A serine on a helical stretch of the target sits at the heart of this binding site, with a leucine and a proline-bearing loop nearby. The target is a Toll/interleukin-1 receptor domain-containing protein from Streptomyces, and the binder is a helical minibinder of 73 residues.

Target sequence: MPRIFINYRTSDALATATLLDRELTARFGADEIFRAGRSIGAGLKFPDEIRKGLRKCDVLVALIGPGWRDACTRDGGRALDDENDWVRVEITEAFRYGLSVLPVLLDRTPRLTRSDVPKALAELTEVQNLVLDHRYPDDGLDRISDAITAAIPELGKLQRPRPSVRSELADGGLRGNFFFGTSTTKGDNVAGDKHVHGPGGRRA

Starting binder: NKLTKEEREAVKLSAEVLEEMGEELKDPKVKKEFDELMKKLSKQIDDPDASYADVDPIFKEIMVLLYIHLESQ

The two are predicted to dock like this:
Amino acid sequence: MPRIFINYRTSDALATATLLDRELTARFGADEIFRAGRSIGAGLKFPDEIRKGLRKCDVLVALIGPGWRDACTRDGGRALDDENDWVRVEITEAFRYGLSVLPVLLDRTPRLTRSDVPKALAELTEVQNLVLDHRYPDDGLDRISDAITAAIPELGKLQRPRPSVRSELADGGLRGNFFFGTSTTKGDNVAGDKHVHGPGGRRA
Amino acid sequence: NKLTKEEREAVKLSAEVLEEMGEELKDPKVKKEFDELMKKLSKQIDDPDASYADVDPIFKEIMVLLYIHLESQ
């Protein structure tokens, strides 16, 4: 019975969702991961089976890539402003049912502010976010796994051994993270500038 | 409305995953339908004027096709 729900917009984050699915499967087992696409295969936007599955989960991981905020519908309106948008509905239902919601900013996606989202998603901007860079995913994946285990402590017993974090730390990995993290993840101006100028969805 | 550089990169990465998933399709009729949808998607991705409204519906069609047929295999 799955306890972890991965929420994402396909065109925005399918590659990262696939990476995360594989990694969490390796760490926690495939039967812990809810695969959102299954209900799309039934031809329904939000069948009762998805809602039932989401209610049984303990954690929703929301993947937020560069296209998440400003994705548009065919009519030119912003997808997140549509109350029937699949990505939006899954997040609002997760909050409603008391799931732990883990926002994960992908790559250089800047932090969300309240002005970035509709009121229905305002809680999302108040939760501490994680980050995941698909080019250097190890630290982000470890932190996502740790956040999941913090929310679902019994999954800590099911986690498979990975190449030893202690061995990596002994080789200077921790020291590198301390000092290296101040230099390589800088995306100040470029990422912020682009998202400040992102086209606001227009409703037609 | 047009895809930014970062958005287009994410769309391209997502399309690469669809292509990999499609390699697992065994039914030739389904594979042909998949290939036609991927061509349609590729044309939109290559269009410098494309927006999310142009690519998202195609992504959804491809995901539906993959989900129905890979799960049943």

All structures and the effects of all substitutions are computed predictions, not measurements. Each step modifies the current lead, initially the starting binder.

Problem: What do Asp46Asn and Asp56Phe do to the interaction with the target?

Solution: They are predicted to loosen it greatly. Binder Asp56, on helix 3, hydrogen-bonds to target Ser11, while Asp46, on helix 2, has no lasting contact. The variant cannot be placed reliably. Phenylalanine's inability to keep that bond is a plausible cause, though neither substitution is tested alone.

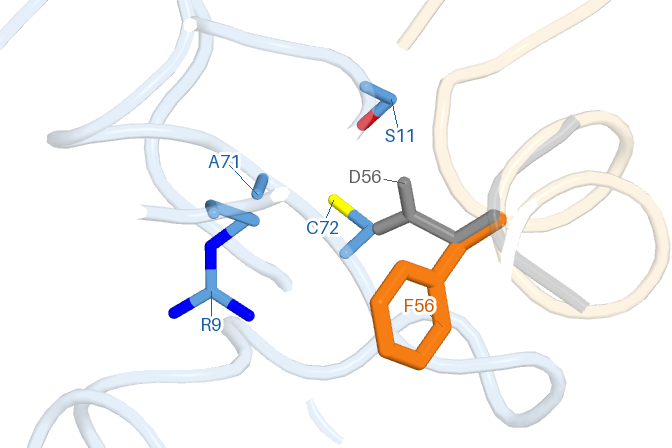
Asp56Phe overlaid near target Ser11, Ala71 and Cys72, with the old side chain gray, the new one orange and target residues blue. Dashes in these pictures mark polar contacts in a single prediction; a bond that most other predictions lack is treated as absent in the text.

Problem: Will the Asn1Gly, Phe59Ile, Tyr67Trp variant bind worse or better?

Solution: Far worse, by prediction. In the lead, Asn1 grazes target Cys72, and Phe59 and Tyr67 on helix 3 rest against target Ser11 and Arg38, respectively. Reshaping both aromatic side chains may spoil the fit, and no credible complex emerges.

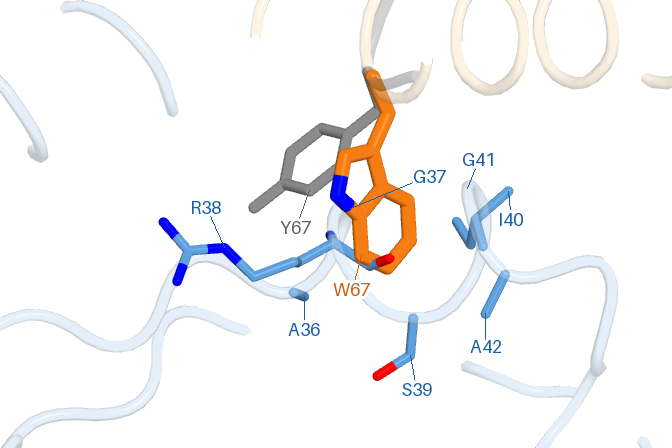
Tyr67Trp overlaid near target Gly37, Arg38 and Ser39.

Problem: How does Lys60Leu compare with the current lead?

Solution: It probably underperforms by a wide margin. Binder Lys60, on helix 3, has no stable partner on the target, yet leucine here leaves the binding mode uncertain. The contacts do not explain this.

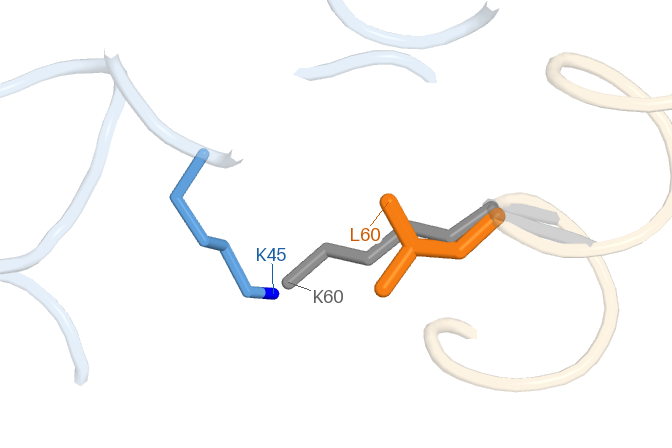
Lys60Leu overlaid near target Lys45.

Problem: What effect does Ser14Phe have on affinity?

Solution: Predicted affinity falls sharply. Binder Ser14, on helix 1, hydrogen-bonds to the backbone of target Thr10, Ser11 and Leu14. A phenyl ring cannot make these bonds and probably crowds the backbone, which would explain why the variant finds no convincing placement.

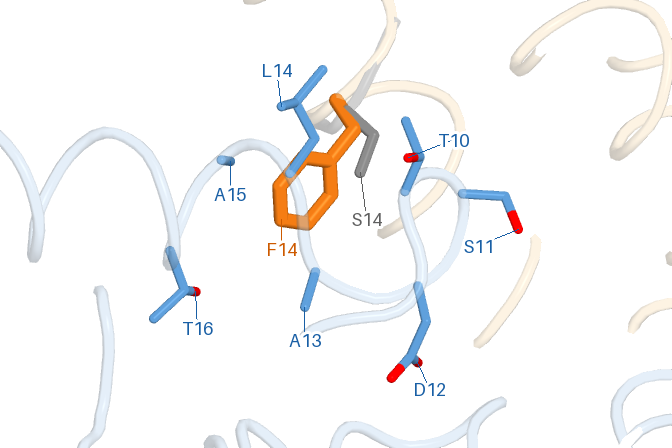
Ser14Phe overlaid near target Thr10, Ser11 and Leu14.

Problem: What happens to binding when the binder carries Val11Leu and Tyr67Leu?

Solution: Modelled binding deteriorates badly. In the lead, Val11 on helix 1 touches target Ser11, and Tyr67 lies against target Arg38. The variant has no dependable pose. Either added bulk at position 11 or loss of the ring beside the arginine could be responsible.

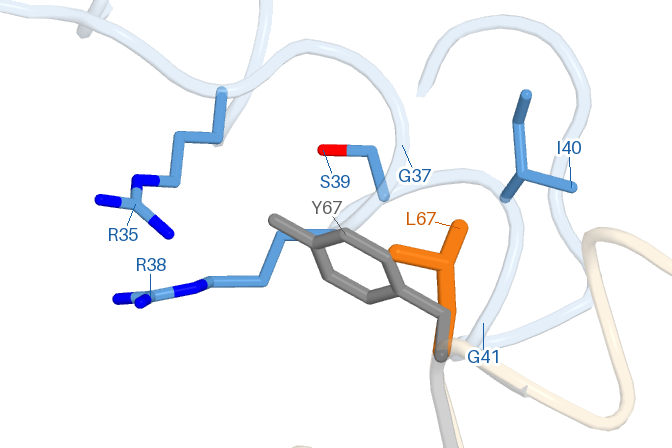
Tyr67Leu overlaid near target Gly37, Arg38 and Ser39.

Problem: Which is the better binder, the current lead or its Ser14Gln, Val64Tyr version?

Solution: The variant is predicted to be poorer. It docks differently, with binder Gln14 bonding to the backbone of target Asp12, Leu14, Ala15 and Thr16, but no longer Thr10 or Ser11. On helix 3, Val64 brushes target Gly41, whereas Tyr64 finds no steady partner. Glutamine may be too long for the original arrangement, though the tyrosine could also contribute.

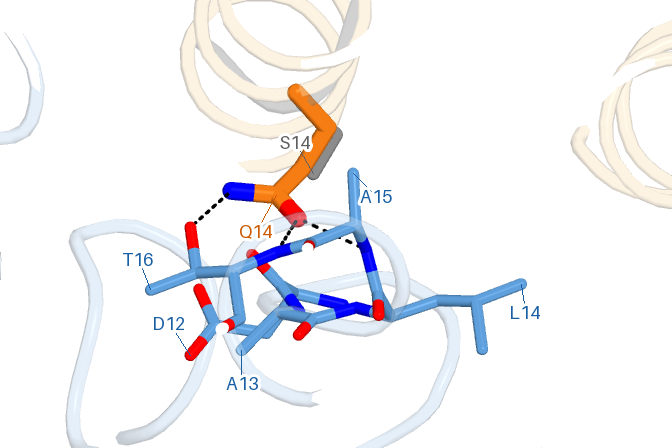
Ser14Gln in the variant's pose, with target Asp12 through Thr16.

Problem: Say what Val11Leu, Tyr52Arg and Tyr67Arg do to the interaction.

Solution: They are expected to loosen it severely. The lead's Val11 meets target Ser11, Tyr52 on helix 3 covers target Gly67 and Ala71, and Tyr67 meets target Arg38. The variant's position is unresolved. Losing both rings may cost packing, and binder Arg67 might repel target Arg38.

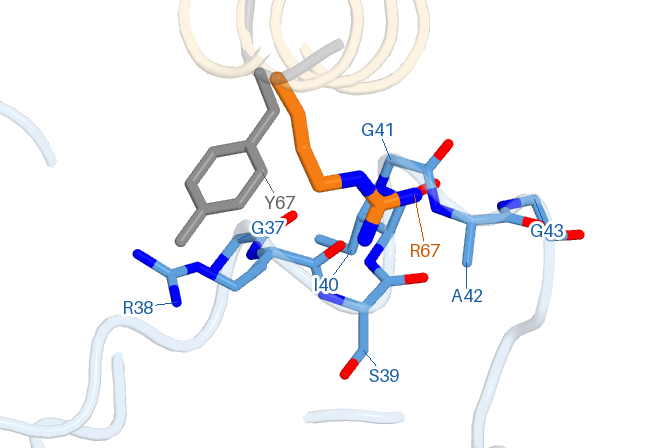
Tyr67Arg overlaid near target Arg38, Ile40 and Gly41.

Problem: Is the Ala10Gly, Leu18Met, Phe59His variant going to bind better or worse?

Solution: Much worse, as computed. Binder Ala10, Leu18 and Phe59 sit against target Pro66, Leu14 and Ser11, respectively, and no trustworthy pose survives their replacement. Glycine may destabilize helix 1 and histidine makes a packing position more polar, but the effects cannot be separated.

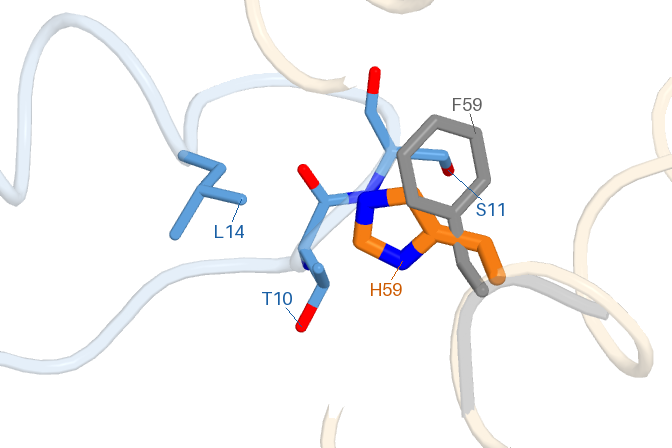
Phe59His overlaid near target Thr10, Ser11 and Leu14.

Problem: Evaluate Met63Ile with Glu71Arg against the current lead.

Solution: The pair probably falls far short. On binder helix 3, Met63 leans on target Thr10, while Glu71 has no regular contact. The variant docks uncertainly, perhaps because branched isoleucine lacks methionine's flexible reach, although the charge reversal may also matter.

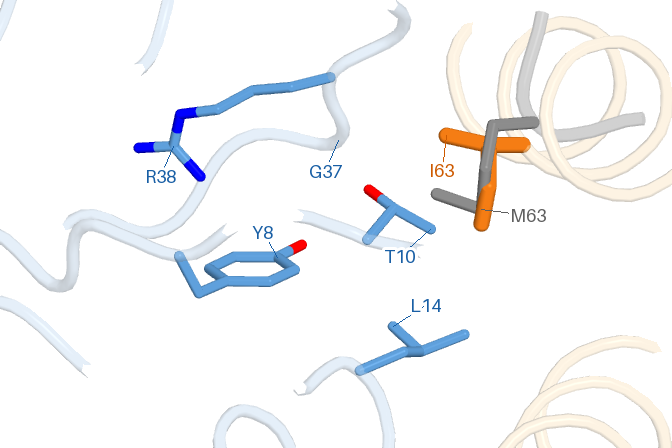
Met63Ile with target Thr10, Leu14 and Arg38.

Problem: How do Leu13Gln and Glu71Lys affect affinity?

Solution: Computed affinity drops steeply. Binder Leu13, on helix 1, nestles against target His134, and polar glutamine may serve less well there. Binder Glu71 again loses its negative charge, and without a reliable structure the cause stays open.

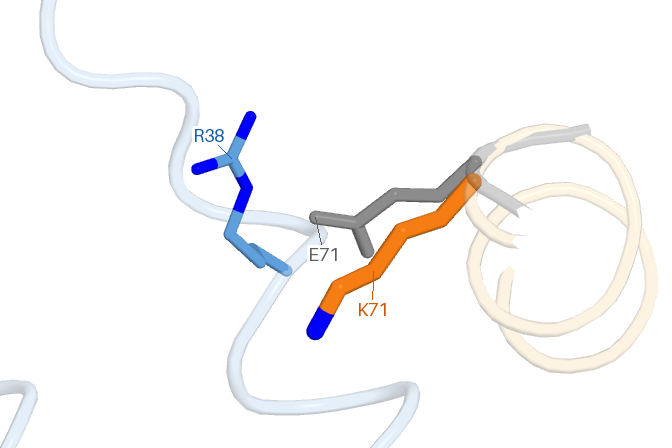
Glu71Lys overlaid near target Arg38.

Problem: What happens to binding with Val17Ile and Leu18Phe?

Solution: It is predicted to deteriorate greatly. Both helix 1 residues touch target Leu14, and Val17 also reaches target Ala15. The variant settles into no clear pose, suggesting that this hydrophobic patch cannot take both larger side chains.

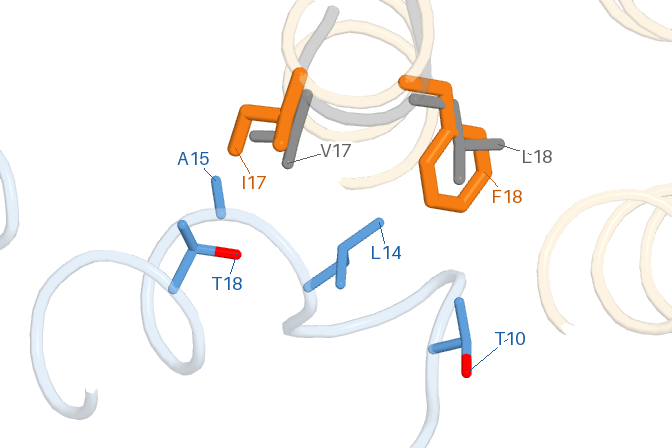
Val17Ile and Leu18Phe overlaid near target Leu14, Ala15 and Thr18.

Problem: Is the Phe59Val, Val64Met version a better or poorer binder than the current lead?

Solution: A far poorer one, in the prediction. Valine may be too short to replace binder Phe59 against target Ser11, while methionine adds length where binder Val64 skims target Gly41. The variant's own contacts cannot be assigned.

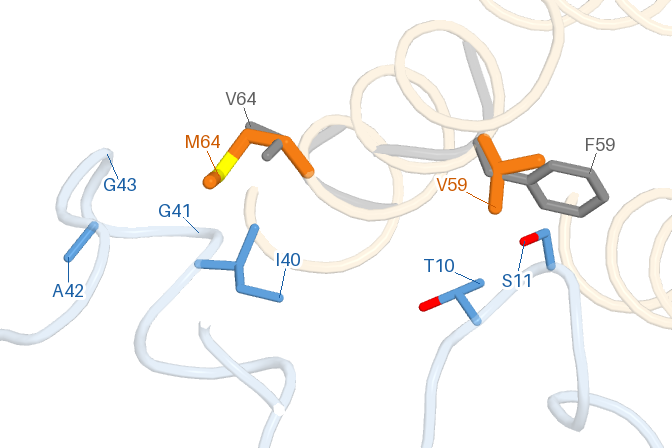
Phe59Val and Val64Met overlaid near target Thr10, Ser11 and Gly41.

Problem: What do Glu6Tyr and Tyr67Glu do to the interaction?

Solution: They loosen the modelled interaction. In the lead, Glu6 on helix 1 touches target Pro66. The variant sits differently: Tyr6 lies against target Pro137 and hydrogen-bonds to target Asp138, while Glu67 loses the tyrosine's contact with target Arg38. The new contacts apparently fail to compensate, and the starting binder remains the current lead.

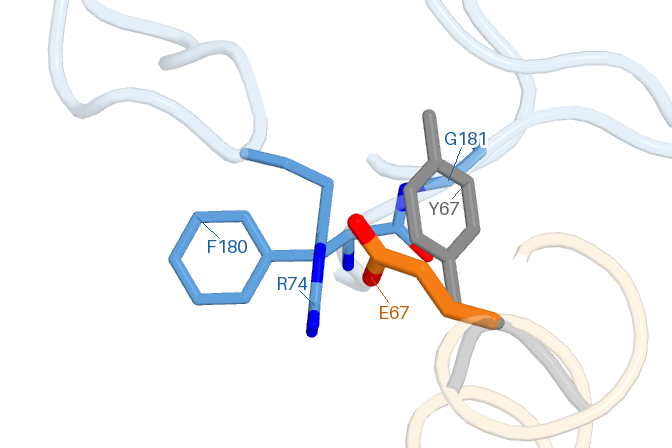
Tyr67Glu in the variant's pose, with target Arg74, Phe180 and Gly181.

Problem: Will the Glu7Leu variant bind worse or better?

Solution: Better, by prediction, and it becomes the current lead. Binder Glu7, on helix 1, rests on target Pro66 and Gly67 but brings its negative charge close to target Asp70. Leucine keeps the packing and presumably relieves the repulsion. Elsewhere, binder Ser14 trades its backbone bonds with target Thr10 and Ser11 for one with Ala15, and binder Phe59 reaches target Leu14.

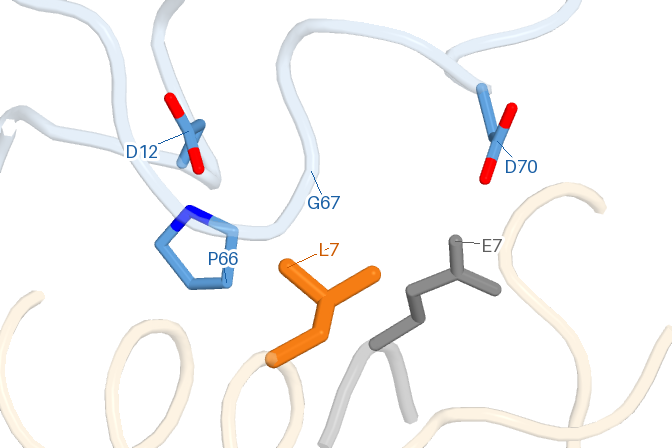
Glu7Leu with target Pro66, Gly67 and Asp70.

Problem: How does adding Glu6Asp, Leu7Gln and Val30Ala compare with the current lead?

Solution: The variant probably outperforms it by a wide margin, and all three substitutions are kept. Binder Gln7 still touches target Pro66, though not Gly67, and adds hydrogen bonds to the Pro66 backbone and to target Asp70. Binder Asp6 stays against Pro66, and position 30, on helix 2, has no steady contact either way. As the pose shifts, binder Ser14 regains its original bonds, while binder Val11 and Phe59 leave target Ser11 and Leu14, respectively. A neutral amide seems well suited beside the aspartate, but its share of the gain is not isolated.

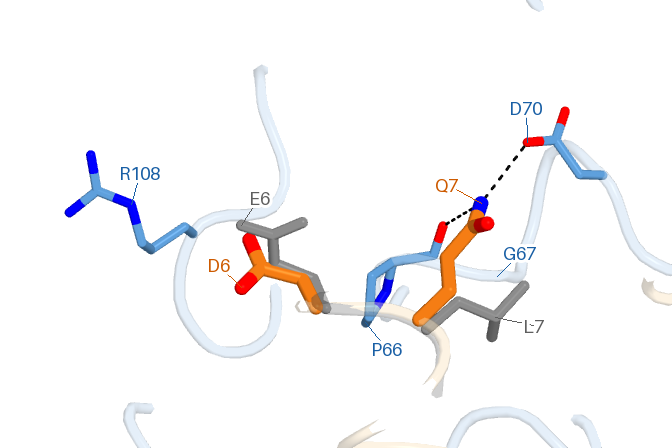
Leu7Gln and Glu6Asp in the variant's pose, with target Pro66, Asp70 and Arg108.

Problem: Evaluate the effect of Ser14Asn and Lys60Glu on affinity.

Solution: Predicted affinity increases, and both are kept. Binder Asn14 gives up the bond to target Thr10 but engages the backbone of target Ser11, Asp12, Leu14 and Ala15. Binder Glu60 forms a salt bridge with target Arg74, where lysine had no partner. Binder Leu13 also gains target Ala15, while binder Asp6 leaves target Pro66. The compact amide, the complementary charge or both could account for the gain.

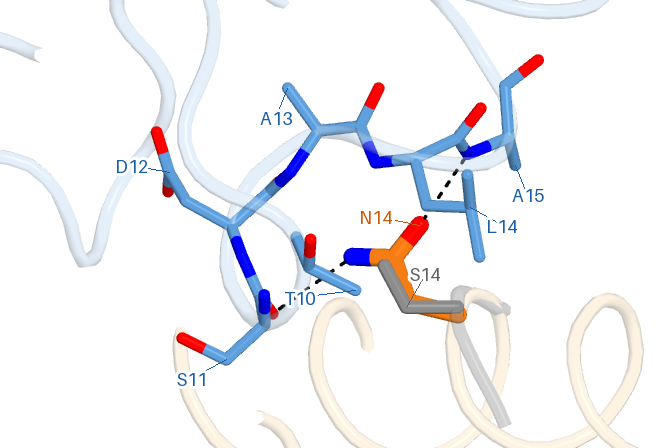
Ser14Asn with target Thr10 through Ala15.

The best design overall carries Glu6Asp, Glu7Gln, Ser14Asn, Val30Ala and Lys60Glu. Its interface is confidently modelled, and it is predicted to bind far better than the start.

Final binder: NKLTKDQREAVKLNAEVLEEMGEELKDPKAKKEFDELMKKLSKQIDDPDASYADVDPIFEEIMVLLYIHLESQ

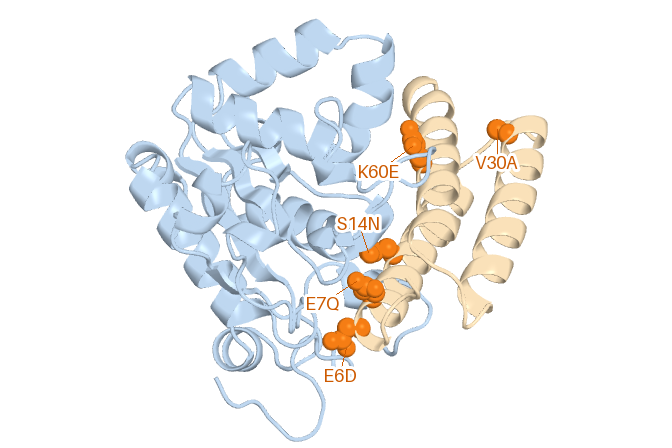
The final complex, with the target pale blue, the binder pale orange and side chains that differ from the start as orange spheres.

On binder helix 1, the predictions favor a compact hydrogen-bonding residue at position 14, facing the target backbone from Ser11 to Ala15. They prefer an uncharged residue at 7 beside target Pro66 and Asp70, with glutamine in the best design. Binder Ala10, Leu13, Val17 and Leu18 supply the surrounding hydrophobic packing.

On helix 3, they favor keeping Asp56 for its bond to target Ser11, the aromatic residues at 52, 59 and 67, and Met63, although these are changed only in combination. Acidic side chains at binder positions 6 and 60 pair with target Arg108 and Arg74, respectively. The predictions argue against a bulky residue at 14, a negative charge at 7, leucine at 60, and enlarging 17 and 18 together.